# Side-chain edits in a minibinder for a Bacteroidales ABM domain-containing protein

The target was an ABM domain-containing protein from Bacteroidales.

Target sequence: MIRLNVFVRVNETNREKAIEAAKELTACSLKEEGCIAYDTFESSTRRDVFMICETWQNAEVLAAHEKTAHFAQYVGIIQELAEMKLEKFEF

Starting binder: GPEDFGESSEEDKAKNVFLFIKDVFTAEEYEEWLKELLKENGGNFSEKTKRLYRRALEYMKEYDAQ

Modelled complex:
Amino acid sequence: MIRLNVFVRVNETNREKAIEAAKELTACSLKEEGCIAYDTFESSTRRDVFMICETWQNAEVLAAHEKTAHFAQYVGIIQELAEMKLEKFEF
Amino acid sequence: GPEDFGESSEEDKAKNVFLFIKDVFTAEEYEEWLKELLKENGGNFSEKTKRLYRRALEYMKEYDAQ
Repeated sequence: MIRLNVFVRVNETNREKAIEAAKELTACSLKEEGCIAYDTFESSTRRDVFMICETWQNAEVLAAHEKTAHFAQYVGIIQELAEMKLEKFEF
Repeated sequence: GPEDFGESSEEDKAKNVFLFIKDVFTAEEYEEWLKELLKENGGNFSEKTKRLYRRALEYMKEYDAQ
């Protein structure tokens, strides 16, 4: 399985739009084959940080996810509005 | 983690897109995918986001040429 922790840092001006995009991305991703877990979490201690946590069955379904139109659309919005950092783990 | 954040230029953001896609596509595959994506969904993307994804293609071409 593959675990992704996607940290997002966003200023107050862009925060609502970035979280909205992450929520839309989450809703679309949960419908995909091989998506085991997908959710967006706000930091309890950092107002300027939220996190997208993803678990995918394997590299093949993760690659398929990264080729979707909704991935490109909402990741594009988040990259425009904020800073993204990814941690990837295989288990 | 959250402590890893720094200030990002447009260039740094294009590098981040490249890092997402370098294990998914060859440069040729990404170029074709991007062309089709923008043809069918171009109305869903700002000019800034289109520029970002096109800049990532340049990193992909450089990576594949190694």

All structures and binding changes described here were predicted by computation, not measured.

## F5Y and F20M

Together, F5Y and F20M were predicted to benefit binding. In the binder's N-terminal loop, F5 had rested against target F7, V8, R9, E83, M84 and K85. Tyrosine kept only R9 and K85, adding a hydrogen bond from its backbone to R9. In helix 1, F20 had met target L86, whereas the more flexible methionine reached V75. Neither edit could be credited separately, and both were carried forward in the incumbent, the best design so far.

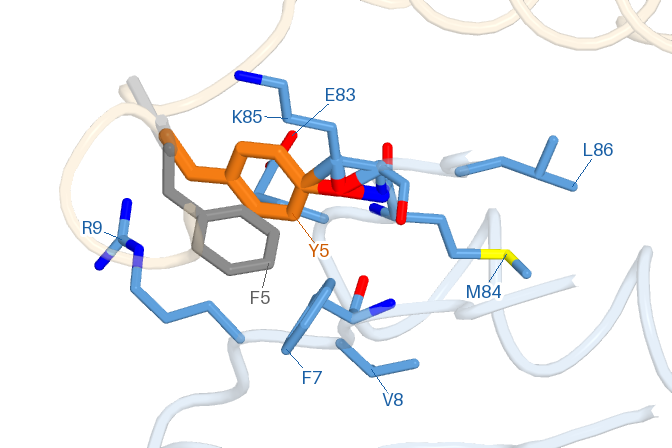
F5Y, with the old side chain gray, the new one orange, and target F7, V8, R9 and E83 to L86 blue. Each close-up shows one of several predicted models, with close polar atoms joined by dashes; the discussion ignores those that don't recur across predictions.

## L52M

Introducing L52M had no appreciable effect on modelled binding. Leucine and methionine both lay against target Q79 from helix 3, consistent with an even exchange of similarly sized nonpolar groups. Binder Y53 gained contact with target G76, but the incumbent stood.

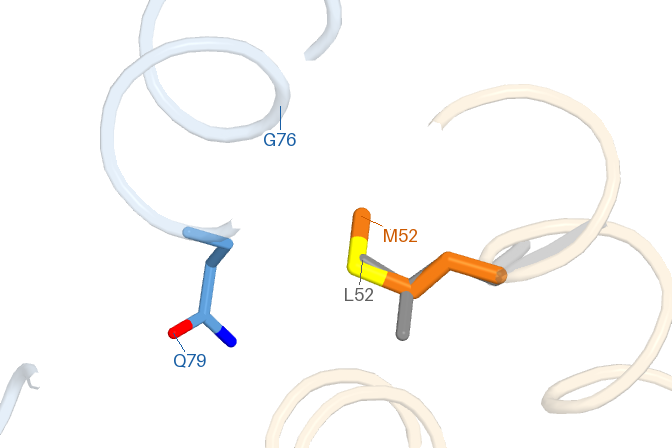
L52M beside target G76 and Q79.

## V24A

Predicted binding by the V24A variant far surpassed that of the incumbent. In helix 1, valine had touched target A63, E66 and K67. Alanine retained A63 and E66, and its backbone hydrogen-bonded to K67. Elsewhere, binder N16 bonded to the backbone of target M84, binder M20 met M84, and binder D23 formed a salt bridge with target K88. The smaller, helix-friendly residue probably let helix 1 seat more snugly. V24A was kept.

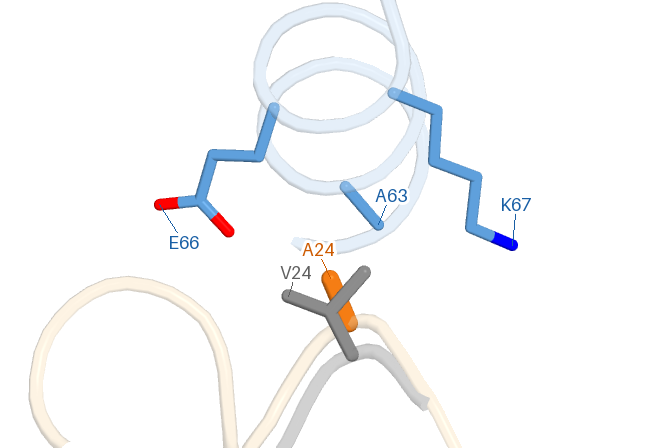
V24A with target A63, E66 and K67.

## Y5F, L52M and M60F

Y5F, L52M and M60F amounted to a computed improvement. Y5 had by now been leaning only on target E83, and phenylalanine recovered the broad strand surface of F7 to R9 and E83 to K85. M52 engaged target Q79, which leucine had only grazed, while position 60 in helix 3 made no lasting target contact either way. Binder I21 gained contact with target E66 as A24 lost it. The recovered packing was a plausible contributor, though not isolated, and all three edits entered the incumbent.

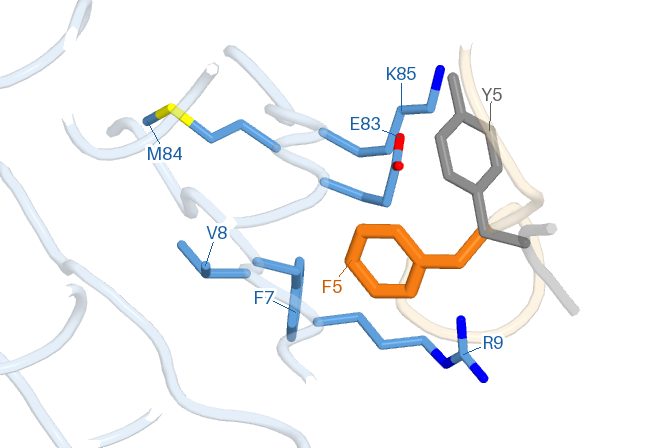
Y5F against target F7 to R9 and E83 to K85.

## F5Y and A24P

Given F5Y and A24P, the binder was expected to bind worse. Tyrosine gave up the strand contacts and merely brushed target R9. Proline still touched target A63 but lost the backbone hydrogen bond to K67. Lacking an amide hydrogen, proline may have distorted this end of helix 1, although either edit could have been responsible. Both were dropped.

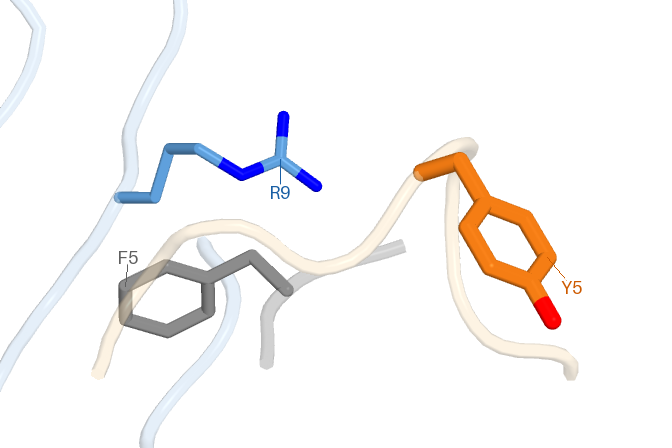
F5Y near target R9, with the old binder laid onto the new pose.

## N44L and F45M

Against the incumbent, the computed outcome for N44L with F45M was flat. Position 44, ending helix 2, only skimmed target Q73 with either side chain. In the following loop, F45 had covered target A72 and Q73, while methionine scarcely reached A72. Binder L37 also lost target A69. The thinner contacts did not explain the level result, and the incumbent stayed.

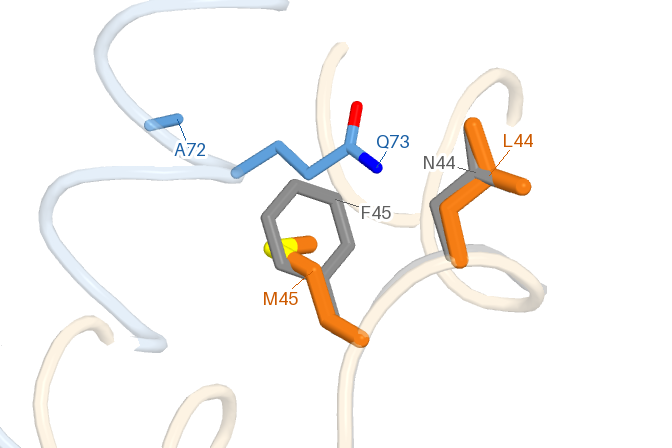
N44L and F45M with target A72 and Q73.

## E7D, S8T and K13E

For predicted binding, E7D, S8T and K13E together were strongly detrimental. In the loop, position 7 remained marginal to target E83, and T8 kept a side-chain hydrogen bond to it but lost the backbone one. From helix 1, K13 had formed a salt bridge with E83 and donated hydrogen bonds to the target backbone at Q79 and A82. Glutamate retained only its own backbone bond to Q79. A carboxylate cannot donate to carbonyls and would repel E83, making K13E the likeliest culprit, though it was not tested alone. None was kept.

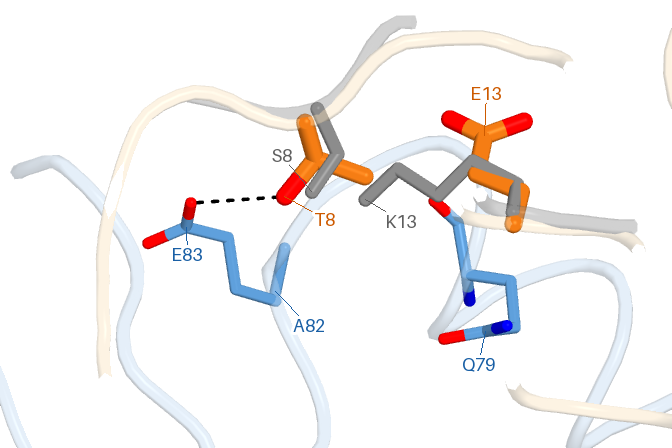
S8T and K13E with target Q79, A82 and E83.

## F45G

On its own, F45G impaired modelled binding. Glycine lost the ring's contacts with target A72 and Q73, and binder L37 slipped off target A69. Since methionine had been tolerated alongside N44L despite little contact, the cost may have reflected a loop left too flexible or unsupported without a side chain. F45 stayed.

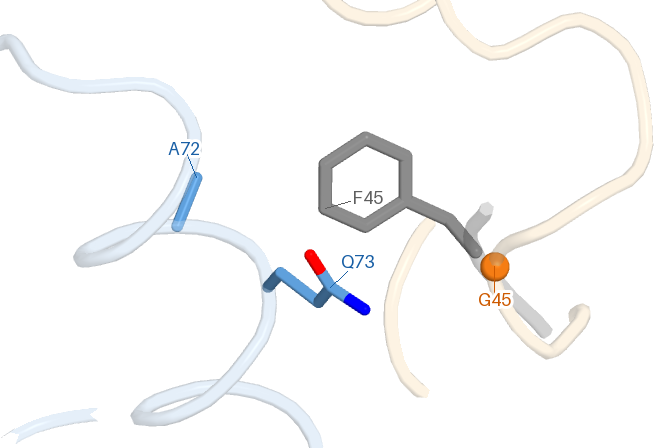
F45G beside target A72 and Q73.

## G6N

Computed binding by the G6N variant resembled that of the incumbent. Both residues made only glancing contact with target E83, suggesting that this loop position had room for a side chain but little use for this one. The edit was not retained.

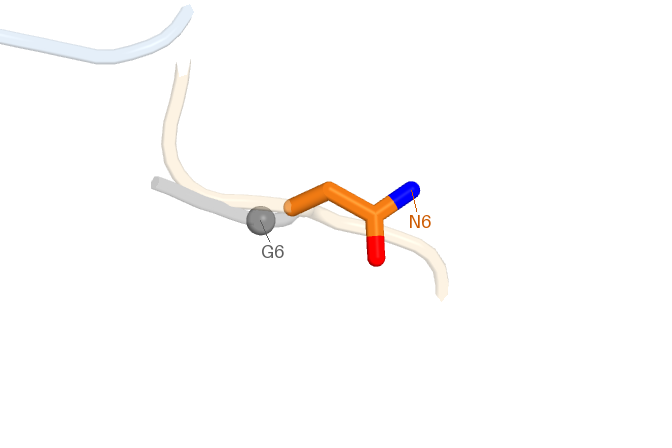
G6N, with no target residue near enough to draw.

## L37V

L37V came out as a neutral change in the predictions. From helix 2, leucine had spanned target A69 and A72, and the shorter valine reached only A69. Binder N44 gained contact with target Q73, perhaps compensating. The incumbent was unchanged.

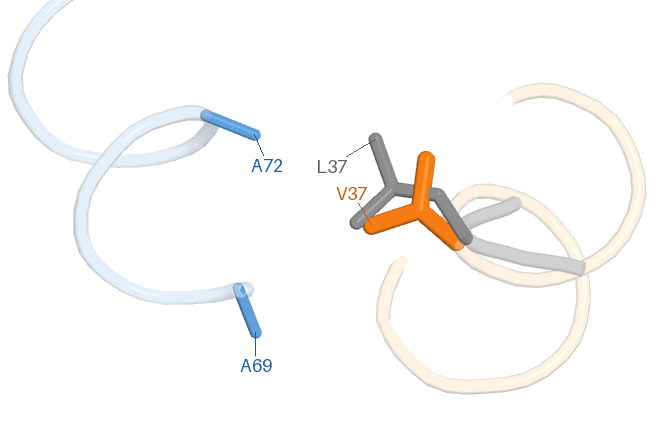
L37V with target A69 and A72.

## A24S, F25A and N41T

With A24S, F25A and N41T, the binder was predicted to bind less well. Serine stayed against target A63 but exchanged the backbone bond to K67 for a side-chain bond to E66. In the adjoining loop, alanine lost the contact F25 had made with K67, and T41 in helix 2 gave up a faint touch on target A69. The salt bridge from binder K13 to target E83 also disappeared. A looser hold around K67 may have contributed, and the set was discarded.

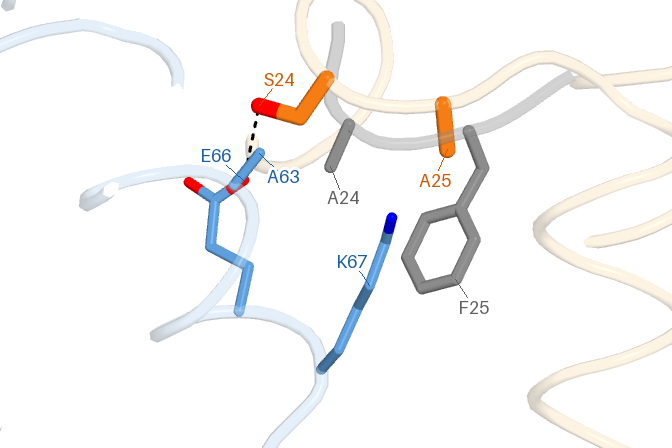
A24S and F25A with target A63, E66 and K67.

## F5Y, K13R and L37F

The computed comparison of F5Y, K13R and L37F with the incumbent was negative. Of the old strand contacts, tyrosine retained only target K85, adding a hydrogen bond to E87. Arginine still bonded to the target backbone at Q79 and A82 but lost the E83 salt bridge, so charge alone did not reproduce lysine's fit. F37 touched target A72 without A69. Binder N16 and W33 also lost hydrogen bonds to the target. No single edit could be blamed, and none was kept.

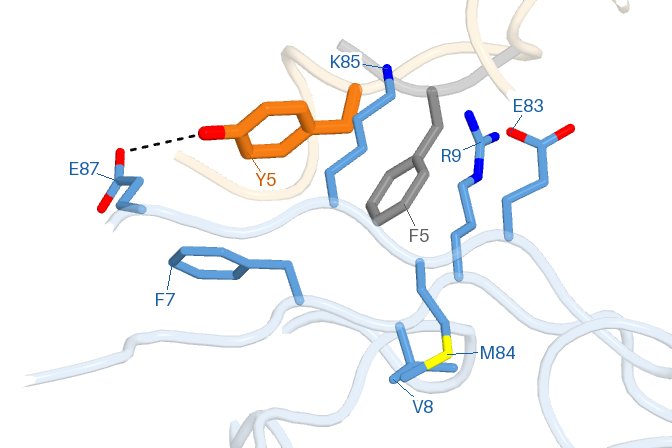
F5Y among target F7 to R9, E83 to K85 and E87.

## I21N, F25S and K48R

I21N, F25S and K48R were jointly very damaging to predicted binding. In helix 1, I21 had nestled against target E66 and F71, whereas asparagine hardly reached E66. S25 only grazed target K67, while R48 in helix 3 lay against target E80 much as lysine had. Binder K13 and N16 also lost polar contacts. Replacing hydrophobic bulk at 21 and 25 with polar groups probably loosened helix 1. The incumbent stood.

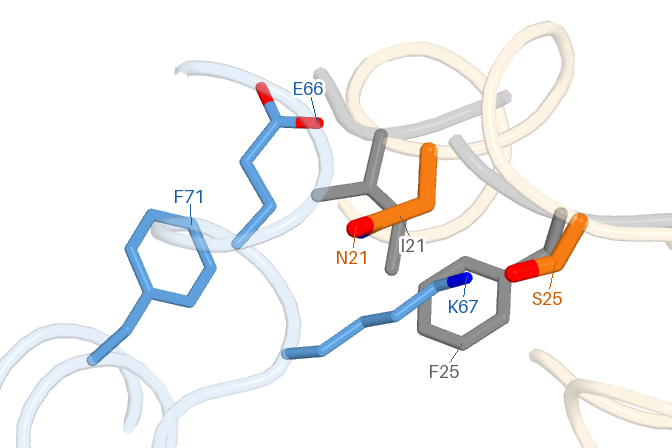
I21N and F25S with target E66, K67 and F71.

## F5R and K48A

Introducing F5R and K48A left modelled binding about the same. A48 still touched target E80, but R5 made no stable target contact, and binder P2 lost target F7. The contacts did not explain why shedding so much packing was tolerated, which cautioned against calling F5 essential. Neither edit was adopted.

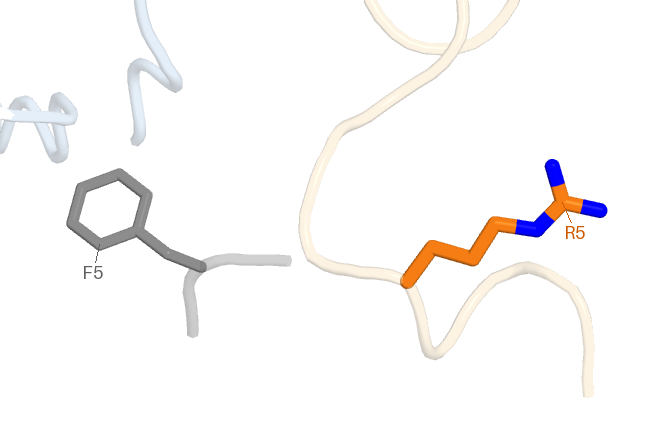
F5R, with the old binder laid onto the new pose and no target residue near enough to draw.

## P2L and S8D

Predicted binding by the P2L and S8D variant matched the incumbent's closely. Leucine kept proline's contact with target F7 but not V49. D8 lost serine's hydrogen bonds and put a negative charge beside target E83, whose salt bridge to binder K13 vanished. New contacts, including a backbone bond from binder G6 to E83, may have offset this. The pair was set aside.

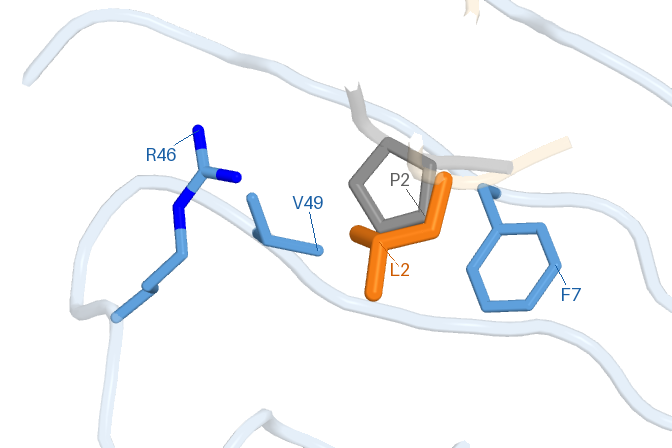
P2L with target F7, R46 and V49.

## T49Q and Y53F

T49Q with Y53F, both in helix 3, was a neutral change in computed binding. Glutamine preserved the hydrogen bond to target E80 but lost the one to the G76 backbone. Phenylalanine, lacking the hydroxyl, lost the bond to the target backbone at A72 but lay against A72 and G76. Packing apparently sufficed here, and the incumbent remained.

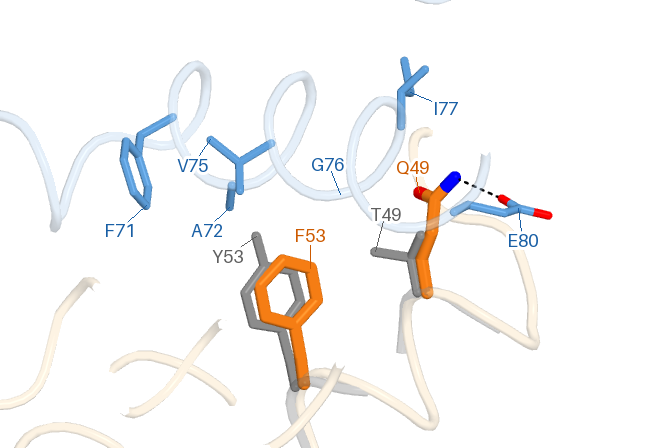
T49Q and Y53F with target F71, A72, V75, G76, I77 and E80.

## F5W

Given F5W, the binder was expected to bind much as before. Tryptophan covered nearly the same target strand surface, losing M84 but bonding to R9 through its backbone. The site seemed to accommodate the larger ring without rewarding it, and F5 stayed.

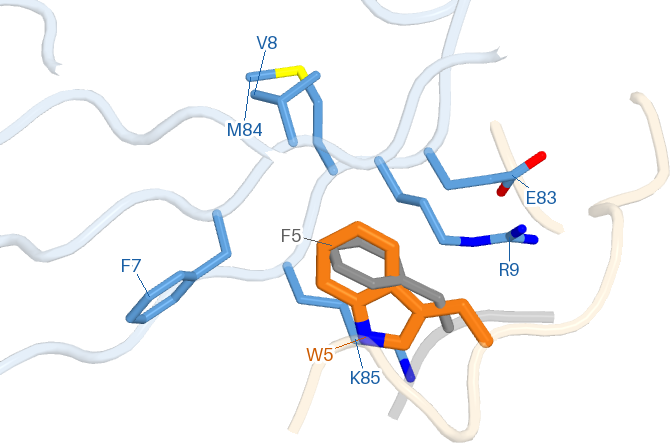
F5W against target F7 to R9 and E83 to K85.

## The final design and what the target favored

The best design carried F20M, V24A, L52M and M60F, with position 5 back to phenylalanine. It had a confidently modelled interface and was predicted to bind far better than the start.

Final binder: GPEDFGESSEEDKAKNVFLMIKDAFTAEEYEEWLKELLKENGGNFSEKTKRMYRRALEYFKEYDAQ

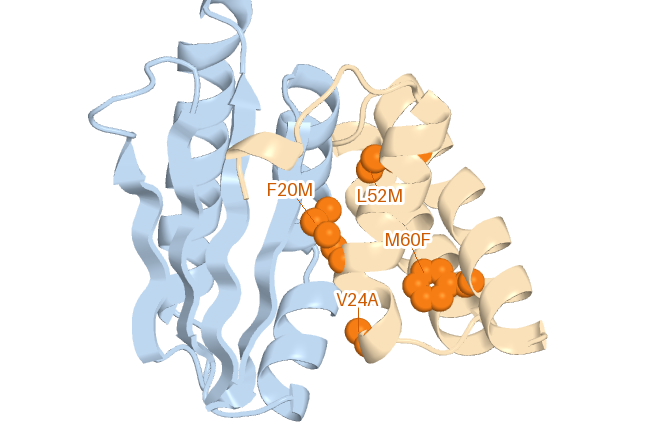
The final complex, with the target pale blue, the binder pale orange and side chains that differ from the start as orange spheres.

The predictions favored a close fit of helix 1 against the target. Alanine at binder position 24, facing target A63 and K67, gave the only gain traced to a single edit. Nearby, they favored hydrophobic I21 against target E66 and F71, and aromatic F25 against K67. Lysine at 13 suited target E83 and the backbone at Q79 and A82, supported by polar links from binder N16 and D23.

Along the target surface from A69 to E80, the predictions favored a substantial side chain at binder position 45 and tolerated the swaps L37V, T49Q and Y53F. The N-terminal loop was also fairly permissive, and its extensive contacts at position 5 were a poor guide to outcome.

The predictions argued against glycine at 45 and the bulkier valine at 24. With less certainty, because the edits came in groups, they also disfavored an acid at 13, a polar residue at 21, proline at 24 and small side chains at 25.